# Shaping a minibinder against the flagellar chaperone FliS

FliS is a bacterial secretion chaperone that holds flagellin before export, and the version used here came from Paenibacillaceae. The binding site spanned several helices and nearby loops, with both nonpolar and charged side chains.

Target sequence: MIKSPYQKYQQAQAQTASKPKLLIMLYDGAIRFVKAGIEGIEEKDYQKANNNLCKAQAIVHELISSLNFDFPIAHELIVIYEYMLHSLIEANIKKNVTLAEEVLVHLADLRETWVEASRMPEAASGV

Starting 75-residue minibinder: QRPLTYQERLIKKFGLLDEEEFEEDLKQPVDPELDNPNELKDLFKEFMNSPLGPFAKRRIRRPYNKKFGLPDDDQ

Backbone model:
């Protein structure tokens, strides 16, 4: 009796409760790639730096392609995303840790904004 | 011959889950309500309906305004 109805119910709950939103996963992935890119620059492993910073750029391109311009906030986001993309490209060309670290600030602030927006109704429960 | 959902394609493309978790997700049947190719675009509706929506413009612009010495005011 390995696959009882009770076990299927628990599996469905765990799957629903444990999956983070795709957008937050994209921001977290970009943050990890930028951090690994910075490590590459600091270690003078420029293949590591290039590979990771290019992967961060690809995530930013996906974020840009996902914008819904029916909403005014998308017009604010595109400005920030394009600035981040330019900064990542320049950081990789110049091997400039400071430019990459600035992108981390933007990614963290954007991530926090979405997390707070997704939590507000549940934060009211207070327990 | 199950094609990857939009979410699964992005997770695989960018390595957003570890491989063990991703392989477990692939074993599950696809729930049609979870396969939303517009998931990211639909989040803008949810964001604008949240308590942060009215102030989101200022918050998103904060790092940009700081870099260029601009006020955080919406005016």
């Amino acid at each position: 009796m390995i696959k009882s109805p009770y076990q299927k119910y628990q599996q469905a709950q765990a799957q629903t409760a444990s999956k983070p939103k795709l957008l937050i996963m994209l921001y977290d992935g970009a943050i990890r790639f930028v951090k690994a890119g910075i490590e590459g620059i600091e270690e003078k492993d420029y293949q590591k730096a290039n590979n990771n910073l290019c992967k961060a750029q690809a995530i930013v391109h996906e974020l840009i392609s996902s914008l819904n311009f029916d909403f005014p906030i998308a017009h604010e986001l595109i400005v920030i995303y394009e600035y981040m993309l330019h900064s990542l490209i320049e950081a990789n060309i110049k091997k400039n840790v400071t430019l990459a670290e600035e992108v981390l600030v933007h990614l963290a602030d954007l991530r926090e904004t979405w997390v707070e927006a997704s939590r507000m109704p549940e934060a009211a429960s207070g327990v | 011959q199950r094609p990857l959902t939009y979410q699964e394609r992005l997770i695989k493309k960018f390595g957003l889950l570890d491989e063990e978790e991703f392989e477990e997700d692939l074993k599950q049947p696809v729930d049609p309500e979870l396969d939303n190719p517009n998931e990211l675009k639909d989040l803008f509706k949810e964001f604008m309906n949240s308590p942060l929506g009215p102030f989101a413009k200022r918050r998103i612009r904060r790092p940009y305004n700081k870099k260029f010495g601009l006020p955080d005011d919406d005016q």

All structures and binding outcomes here were predicted by computer, and none was measured. Each round tested changes to the binder against the current lead, the best design up to that point. Target residues are marked as FliS; all others are the binder's.

## The first two helices and the start of helix 4

Round 1 combined p.Phe14Met, p.Leu17Trp and p.Leu52Asp. Phe14, in helix 1, had rested against FliS Leu26, Ala58, Ile59 and Glu62, loop residue Leu17 against FliS Met25, and Leu52, in helix 4, against FliS Ala117. The set was predicted to impair binding and was dropped. No reliable pose emerged, so lost aromatic packing, crowding and a charge on a nonpolar surface were only possible explanations.

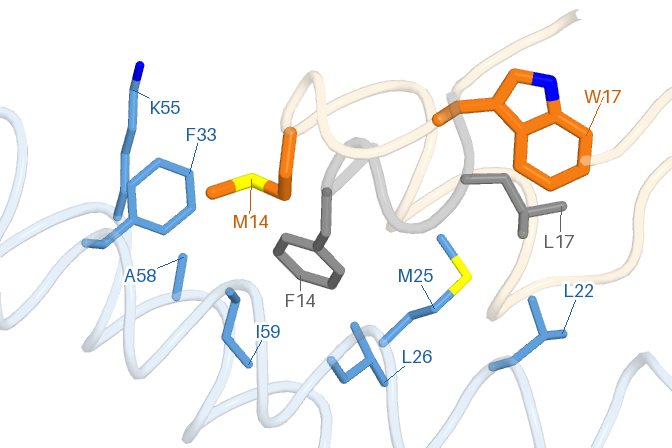
Binder changes p.Phe14Met and p.Leu17Trp near FliS Met25, Leu26 and Ile59, with old side chains gray, new ones orange and target residues blue. Throughout, dashed lines are the polar contacts of just the one model drawn; a bond that most other predictions lack is treated as absent in the text.

In round 2, p.Asp25Leu replaced a helix 2 aspartate that had formed a salt bridge with FliS Lys19. The modelled interface improved, and the variant became the current lead. Leu25 made no lasting contact with FliS, so contacts did not explain the gain. Leucine favors helices more than aspartate does and may have steadied the binder itself.

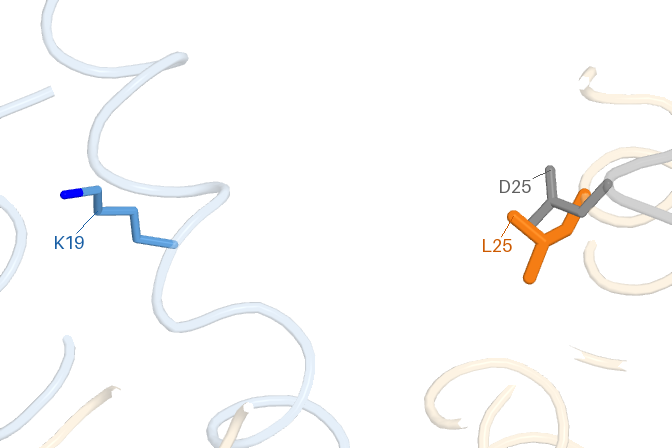
Binder change p.Asp25Leu beside FliS Lys19.

Round 3 tested p.Phe14Leu, p.Gly15Asn and p.Phe47Val. Phe14 had occupied the patch around FliS Leu26, loop residue Gly15 had grazed FliS Arg32, and Phe47, in helix 3, had leaned on FliS Trp114 and Ala117. This variant was expected to be a far weaker binder and was discarded. It could not be placed with confidence; losing aromatic rings at separate patches, or glycine's backbone freedom, may have been responsible.

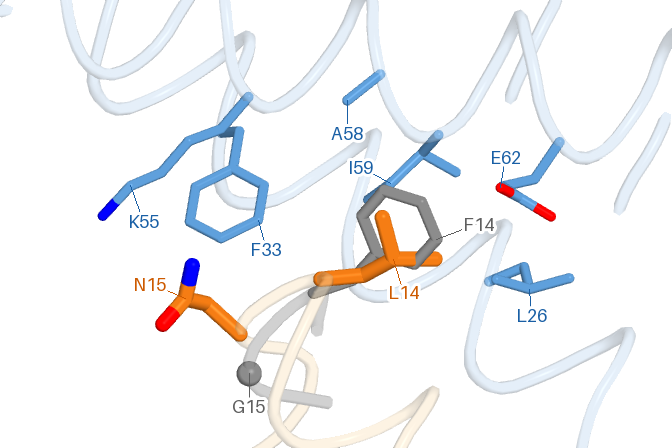
Binder changes p.Phe14Leu and p.Gly15Asn near FliS Leu26, Ala58, Ile59 and Glu62.

Round 4 made the single change p.Leu52Ala, shortening a side chain that lay against FliS Met120 in the current lead. It was predicted to stabilize the complex greatly and was kept. Ala52 touched both FliS Ala117 and Met120, while Asn49 gained contact with FliS Phe71, although some packing elsewhere was lost. The small methyl group probably let helix 4 settle closer to the target.

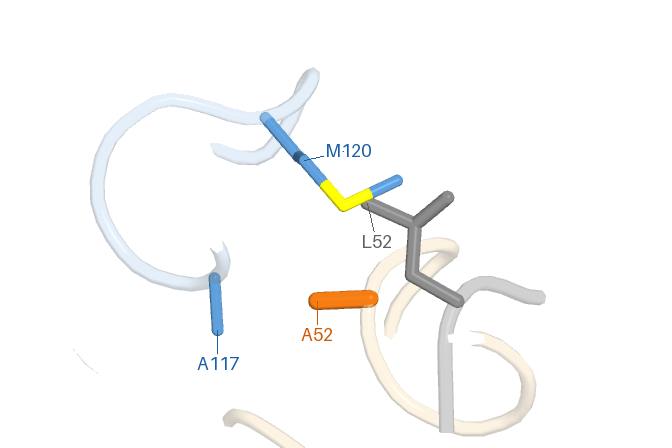
Binder change p.Leu52Ala with FliS Ala117 and Met120.

## Along helices 3 and 4

Round 5 introduced p.Phe44Pro in helix 3, where the ring had nestled among FliS Asn68, Phe71, Ile73, Ala74 and Trp114. The modelled interface deteriorated sharply, and the current lead stood. Pro44 merely brushed FliS Phe71. Proline likely left the pocket unfilled and, lacking a backbone amide hydrogen, may also have distorted the helix.

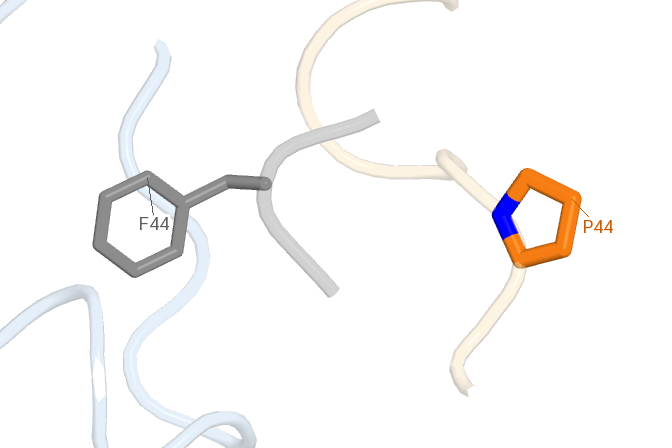
Binder change p.Phe44Pro, with the earlier binder superposed on the new pose.

Round 6 brought p.Ala56Ile, p.Pro63Thr and p.Lys67Ile to helix 4. Ala56 had only skimmed FliS Thr113 and Trp114, as had Pro63 with FliS His106 and Asp109; Lys67 had lain against FliS Tyr83 and hydrogen-bonded to it. Together the changes were predicted to strengthen binding, and all were carried forward.

Ile56 now packed against FliS Thr113, Trp114 and Ala117, Thr63 against FliS Ile80 and His106, and Ile67 against FliS Ile80, Tyr83 and His106. Lys66 also gained a salt bridge to FliS Asp109. Fuller nonpolar packing plausibly outweighed the lost hydrogen bond, though no single change could be credited.

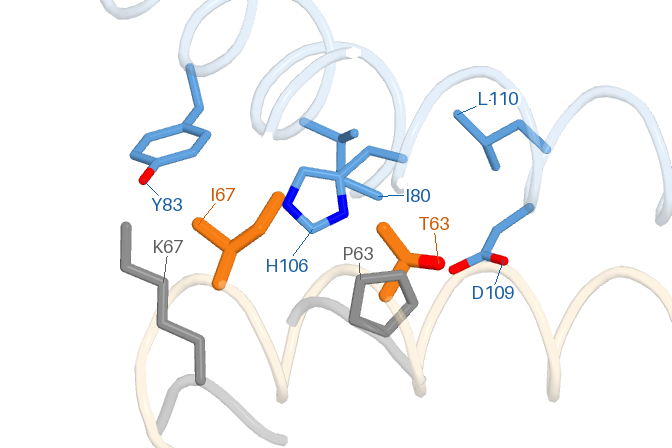
Binder changes p.Lys67Ile and p.Pro63Thr near FliS Ile80, Tyr83 and His106, with the earlier binder superposed on the new pose.

## Around the rim of the site

In round 7, p.Gln7Ala trimmed a helix 1 residue that had touched FliS Leu22. Predicted binding was essentially unchanged, so the current lead remained. Ala7 still reached that leucine, suggesting that the glutamine amide added little. The salt bridge from Lys13 to FliS Glu62 disappeared without evident cost.

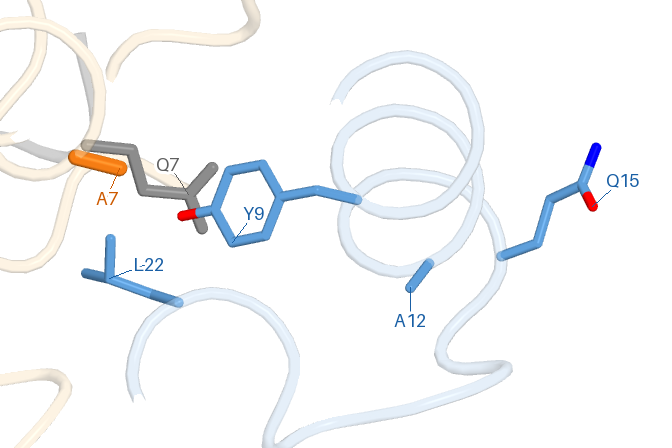
Binder change p.Gln7Ala near FliS Ala12, Gln15 and Leu22.

Round 8 tried p.Glu46Asp at a helix 3 glutamate that had paired with FliS Lys19. The modelled interface held about level, and the change was not adopted. The shorter aspartate found no steady partner, and the Lys13 bridge was again absent. Such ion pairs may add little because water competes for both charges.

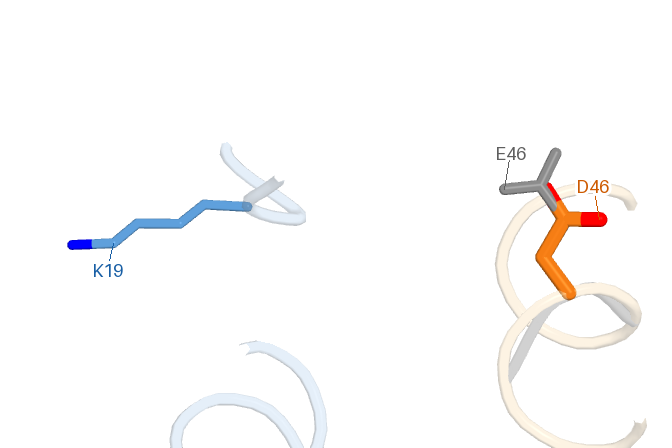
Binder change p.Glu46Asp beside FliS Lys19.

Round 9 grouped p.Ile11Lys, p.Met48Val and p.Lys66His. Ile11 had contacted FliS Met25, Met48 had spanned FliS Phe71 and Ile73, and Lys66 had paired with FliS Asp109. The combination was predicted to weaken binding and was set aside.

Lys11 touched FliS Leu22 and Met25, Val48 kept only FliS Phe71, and His66 just grazed FliS His106. Arg59 switched its salt bridge from FliS Glu116 to Asp109. Shorter reach at positions 48 and 66, or a charge beside nonpolar residues at position 11, could have contributed.

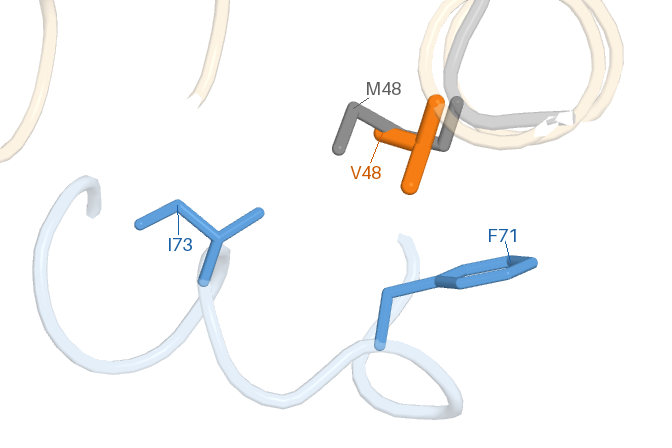
Binder change p.Met48Val with FliS Phe71 and Ile73.

In round 10, p.Gln28Glu added a charge at a loop position with no persistent target contact. The variant was expected to bind about as well as the current lead and was not retained. Glu28 likewise had no steady partner, which probably explained the indifference, and the Lys13 bridge lapsed once more.

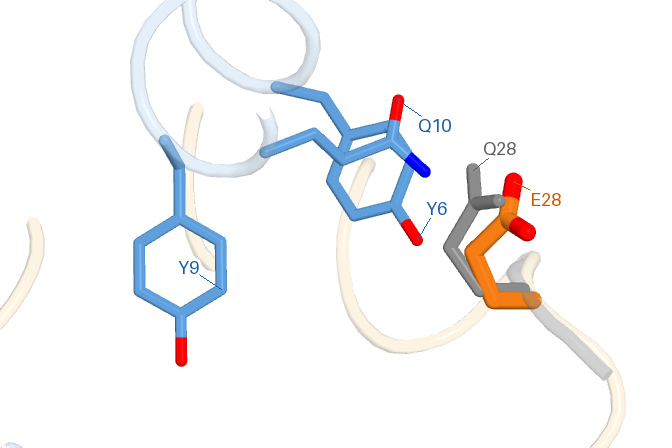
Binder change p.Gln28Glu with FliS Tyr6, Tyr9 and Gln10.

Round 11 combined p.Gln7Arg, p.Pro29Lys and p.Lys45Glu. Gln7 had met FliS Leu22, loop residue Pro29 had lacked a regular partner, and Lys45 had lain along FliS Phe71. The predicted stability of the complex hardly moved, leaving the current lead in place. Arg7 kept its packing and added a hydrogen bond to the backbone of FliS Ser18, while Lys29 stayed free. Glu45 still met FliS Phe71, suggesting that this contact relied on the side chain's carbon stem more than its charge.

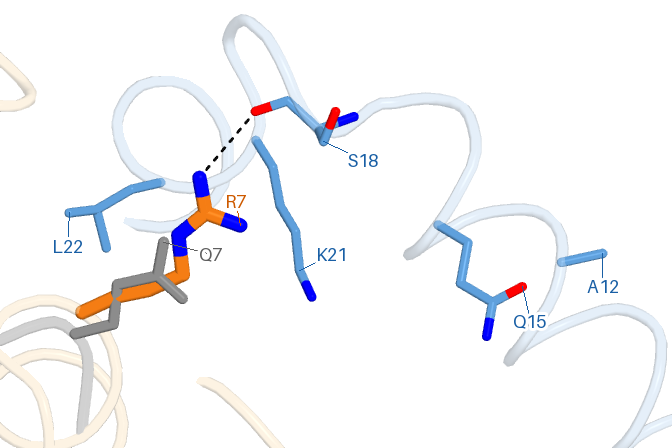
Binder change p.Gln7Arg near FliS Ser18, Lys21 and Leu22.

## The nonpolar patches and their neighbors

Round 12 applied p.Leu10Gly, p.Leu16Phe and p.Phe55Trp. Leu10 had sat against FliS Leu22 and Glu62, loop residue Leu16 against FliS Met25 and Leu26, and Phe55, in helix 4, against FliS Thr113, Glu116, Ala117 and Met120. The set was predicted to destabilize the complex severely and was rejected.

Gly10 lost its hold on the target. Phe16 extended to FliS Gly29 and Ile59, but neighboring Leu17 left FliS Met25, and Trp55 gave up FliS Met120. Glycine may have opened a gap and loosened helix 1, although the larger rings could have shared the blame.

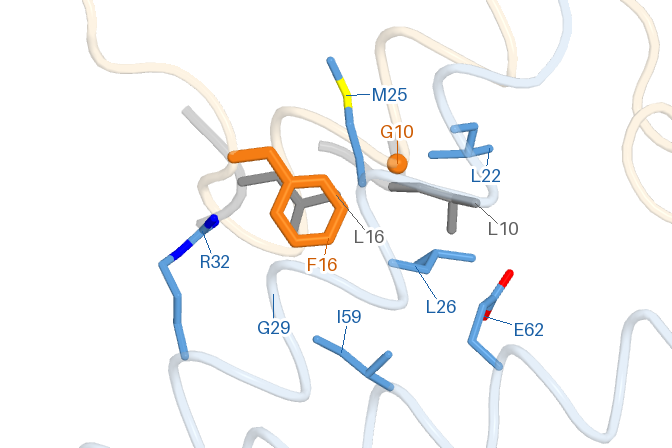
Binder changes p.Leu16Phe and p.Leu10Gly near FliS Leu22, Met25, Leu26 and Glu62.

Round 13 tested p.Ile60Lys in helix 4, where isoleucine had fitted against FliS Ile73 and Leu77. The modelled interface deteriorated, and isoleucine stayed. Lys60 retained both partners, reached FliS Ile80 and formed a salt bridge with FliS Glu76, while Arg61 and Tyr64 lost some packing. The new bridge probably failed to repay the cost of stripping water from a charge in nonpolar surroundings.

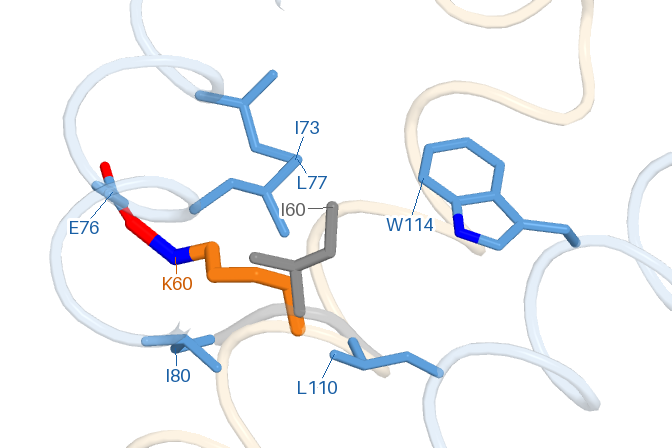
Binder change p.Ile60Lys among FliS Ile73, Glu76, Leu77 and Ile80.

Round 14 joined p.Leu16Trp, p.Glu21Asp and p.Phe55Tyr. Leu16 had covered FliS Met25 and Leu26, Glu21 in helix 2 had made no steady contact, and Phe55 had covered the patch around FliS Ala117. A weaker binder was expected, and none of the changes was kept.

Trp16 held the same partners, Asp21 brushed FliS Pro5, and Tyr55 lost FliS Ala117. Helix 1 contacts also rearranged, with Ile11 leaving FliS Met25. Extra bulk at position 16 or 55 may have disturbed the fit, consistent with round 12, but neither position was varied alone.

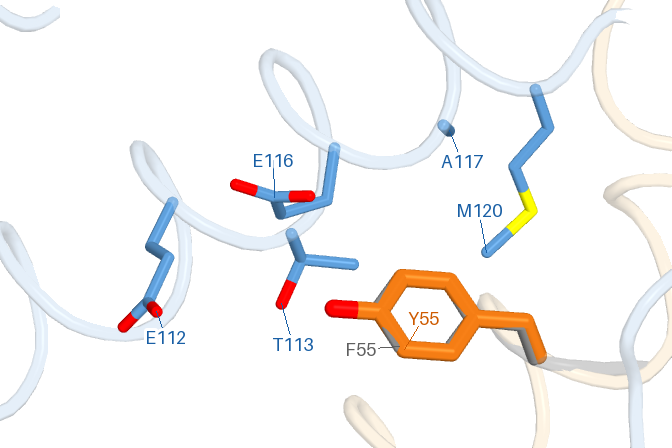
Binder change p.Phe55Tyr with FliS Thr113, Glu116, Ala117 and Met120.

In round 15, p.Lys57Val replaced a helix 4 lysine that had rested on FliS Ile73. No appreciable shift in binding was predicted, and the current lead was retained. Val57 made the same contact, so a short stretch of hydrocarbon apparently sufficed.

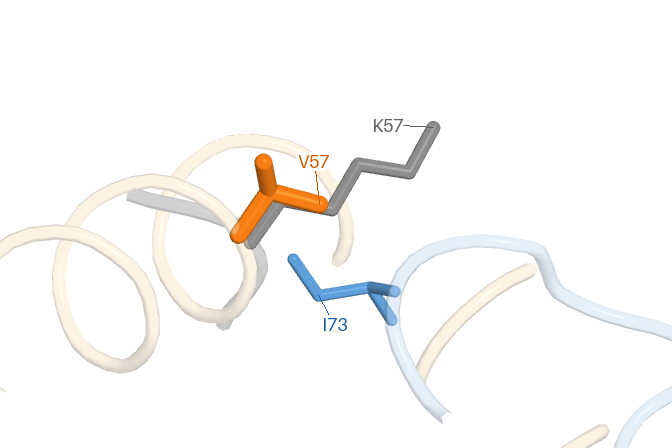
Binder change p.Lys57Val beside FliS Ile73.

Round 16 introduced p.Leu40Asn in helix 3, where leucine had lodged against FliS Leu22, Leu23 and Ser66. The change was predicted to impair binding and was dropped. Asn40 only skimmed FliS Lys19, and nearby Leu43 and Phe44 lost some packing. Although similar in size to leucine, the polar asparagine likely suited this greasy patch poorly.

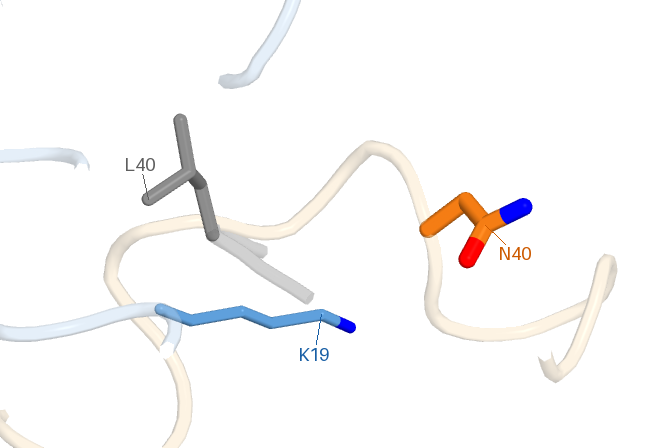
Binder change p.Leu40Asn near FliS Lys19, with the earlier binder superposed on the new pose.

## The whole interface

The best design was the one from round 6, carrying p.Asp25Leu, p.Leu52Ala, p.Ala56Ile, p.Pro63Thr and p.Lys67Ile. Its interface was modelled with confidence, and it was expected to be a far stronger binder than the starting design.

Final sequence: QRPLTYQERLIKKFGLLDEEEFEELLKQPVDPELDNPNELKDLFKEFMNSPAGPFIKRRIRRTYNKIFGLPDDDQ

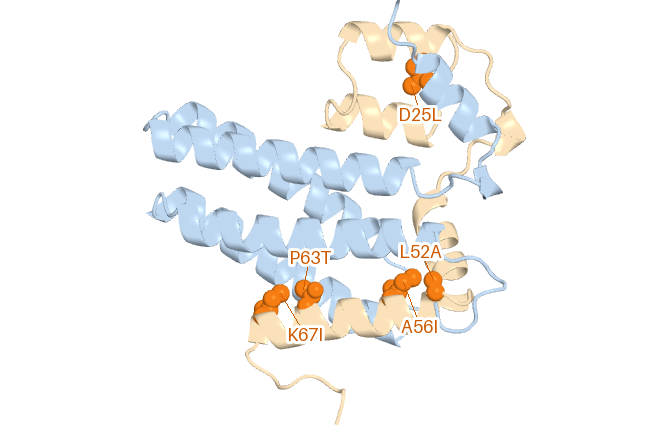
The final complex, with FliS pale blue, the binder pale orange and side chains that differ from the start as orange spheres.

Overall, the predictions favored well-fitted nonpolar side chains. Single changes supported an aromatic ring at binder position 44, leucine at 40, isoleucine at 60, a small alanine at 52 and, without direct contact, leucine at 25. Grouped changes pointed less certainly to phenylalanine at 14, 47 and 55, leucine at 10 and 16, and Ile56, Thr63 and Ile67 together. Positions 7, 28, 46 and 57 tolerated the substitutions tried, and salt bridges were a poor guide to predicted binding. The predictions favored avoiding proline at 44, polar or charged groups at 40 and 60 and, more tentatively, glycine at 10 and extra bulk at 16 and 55.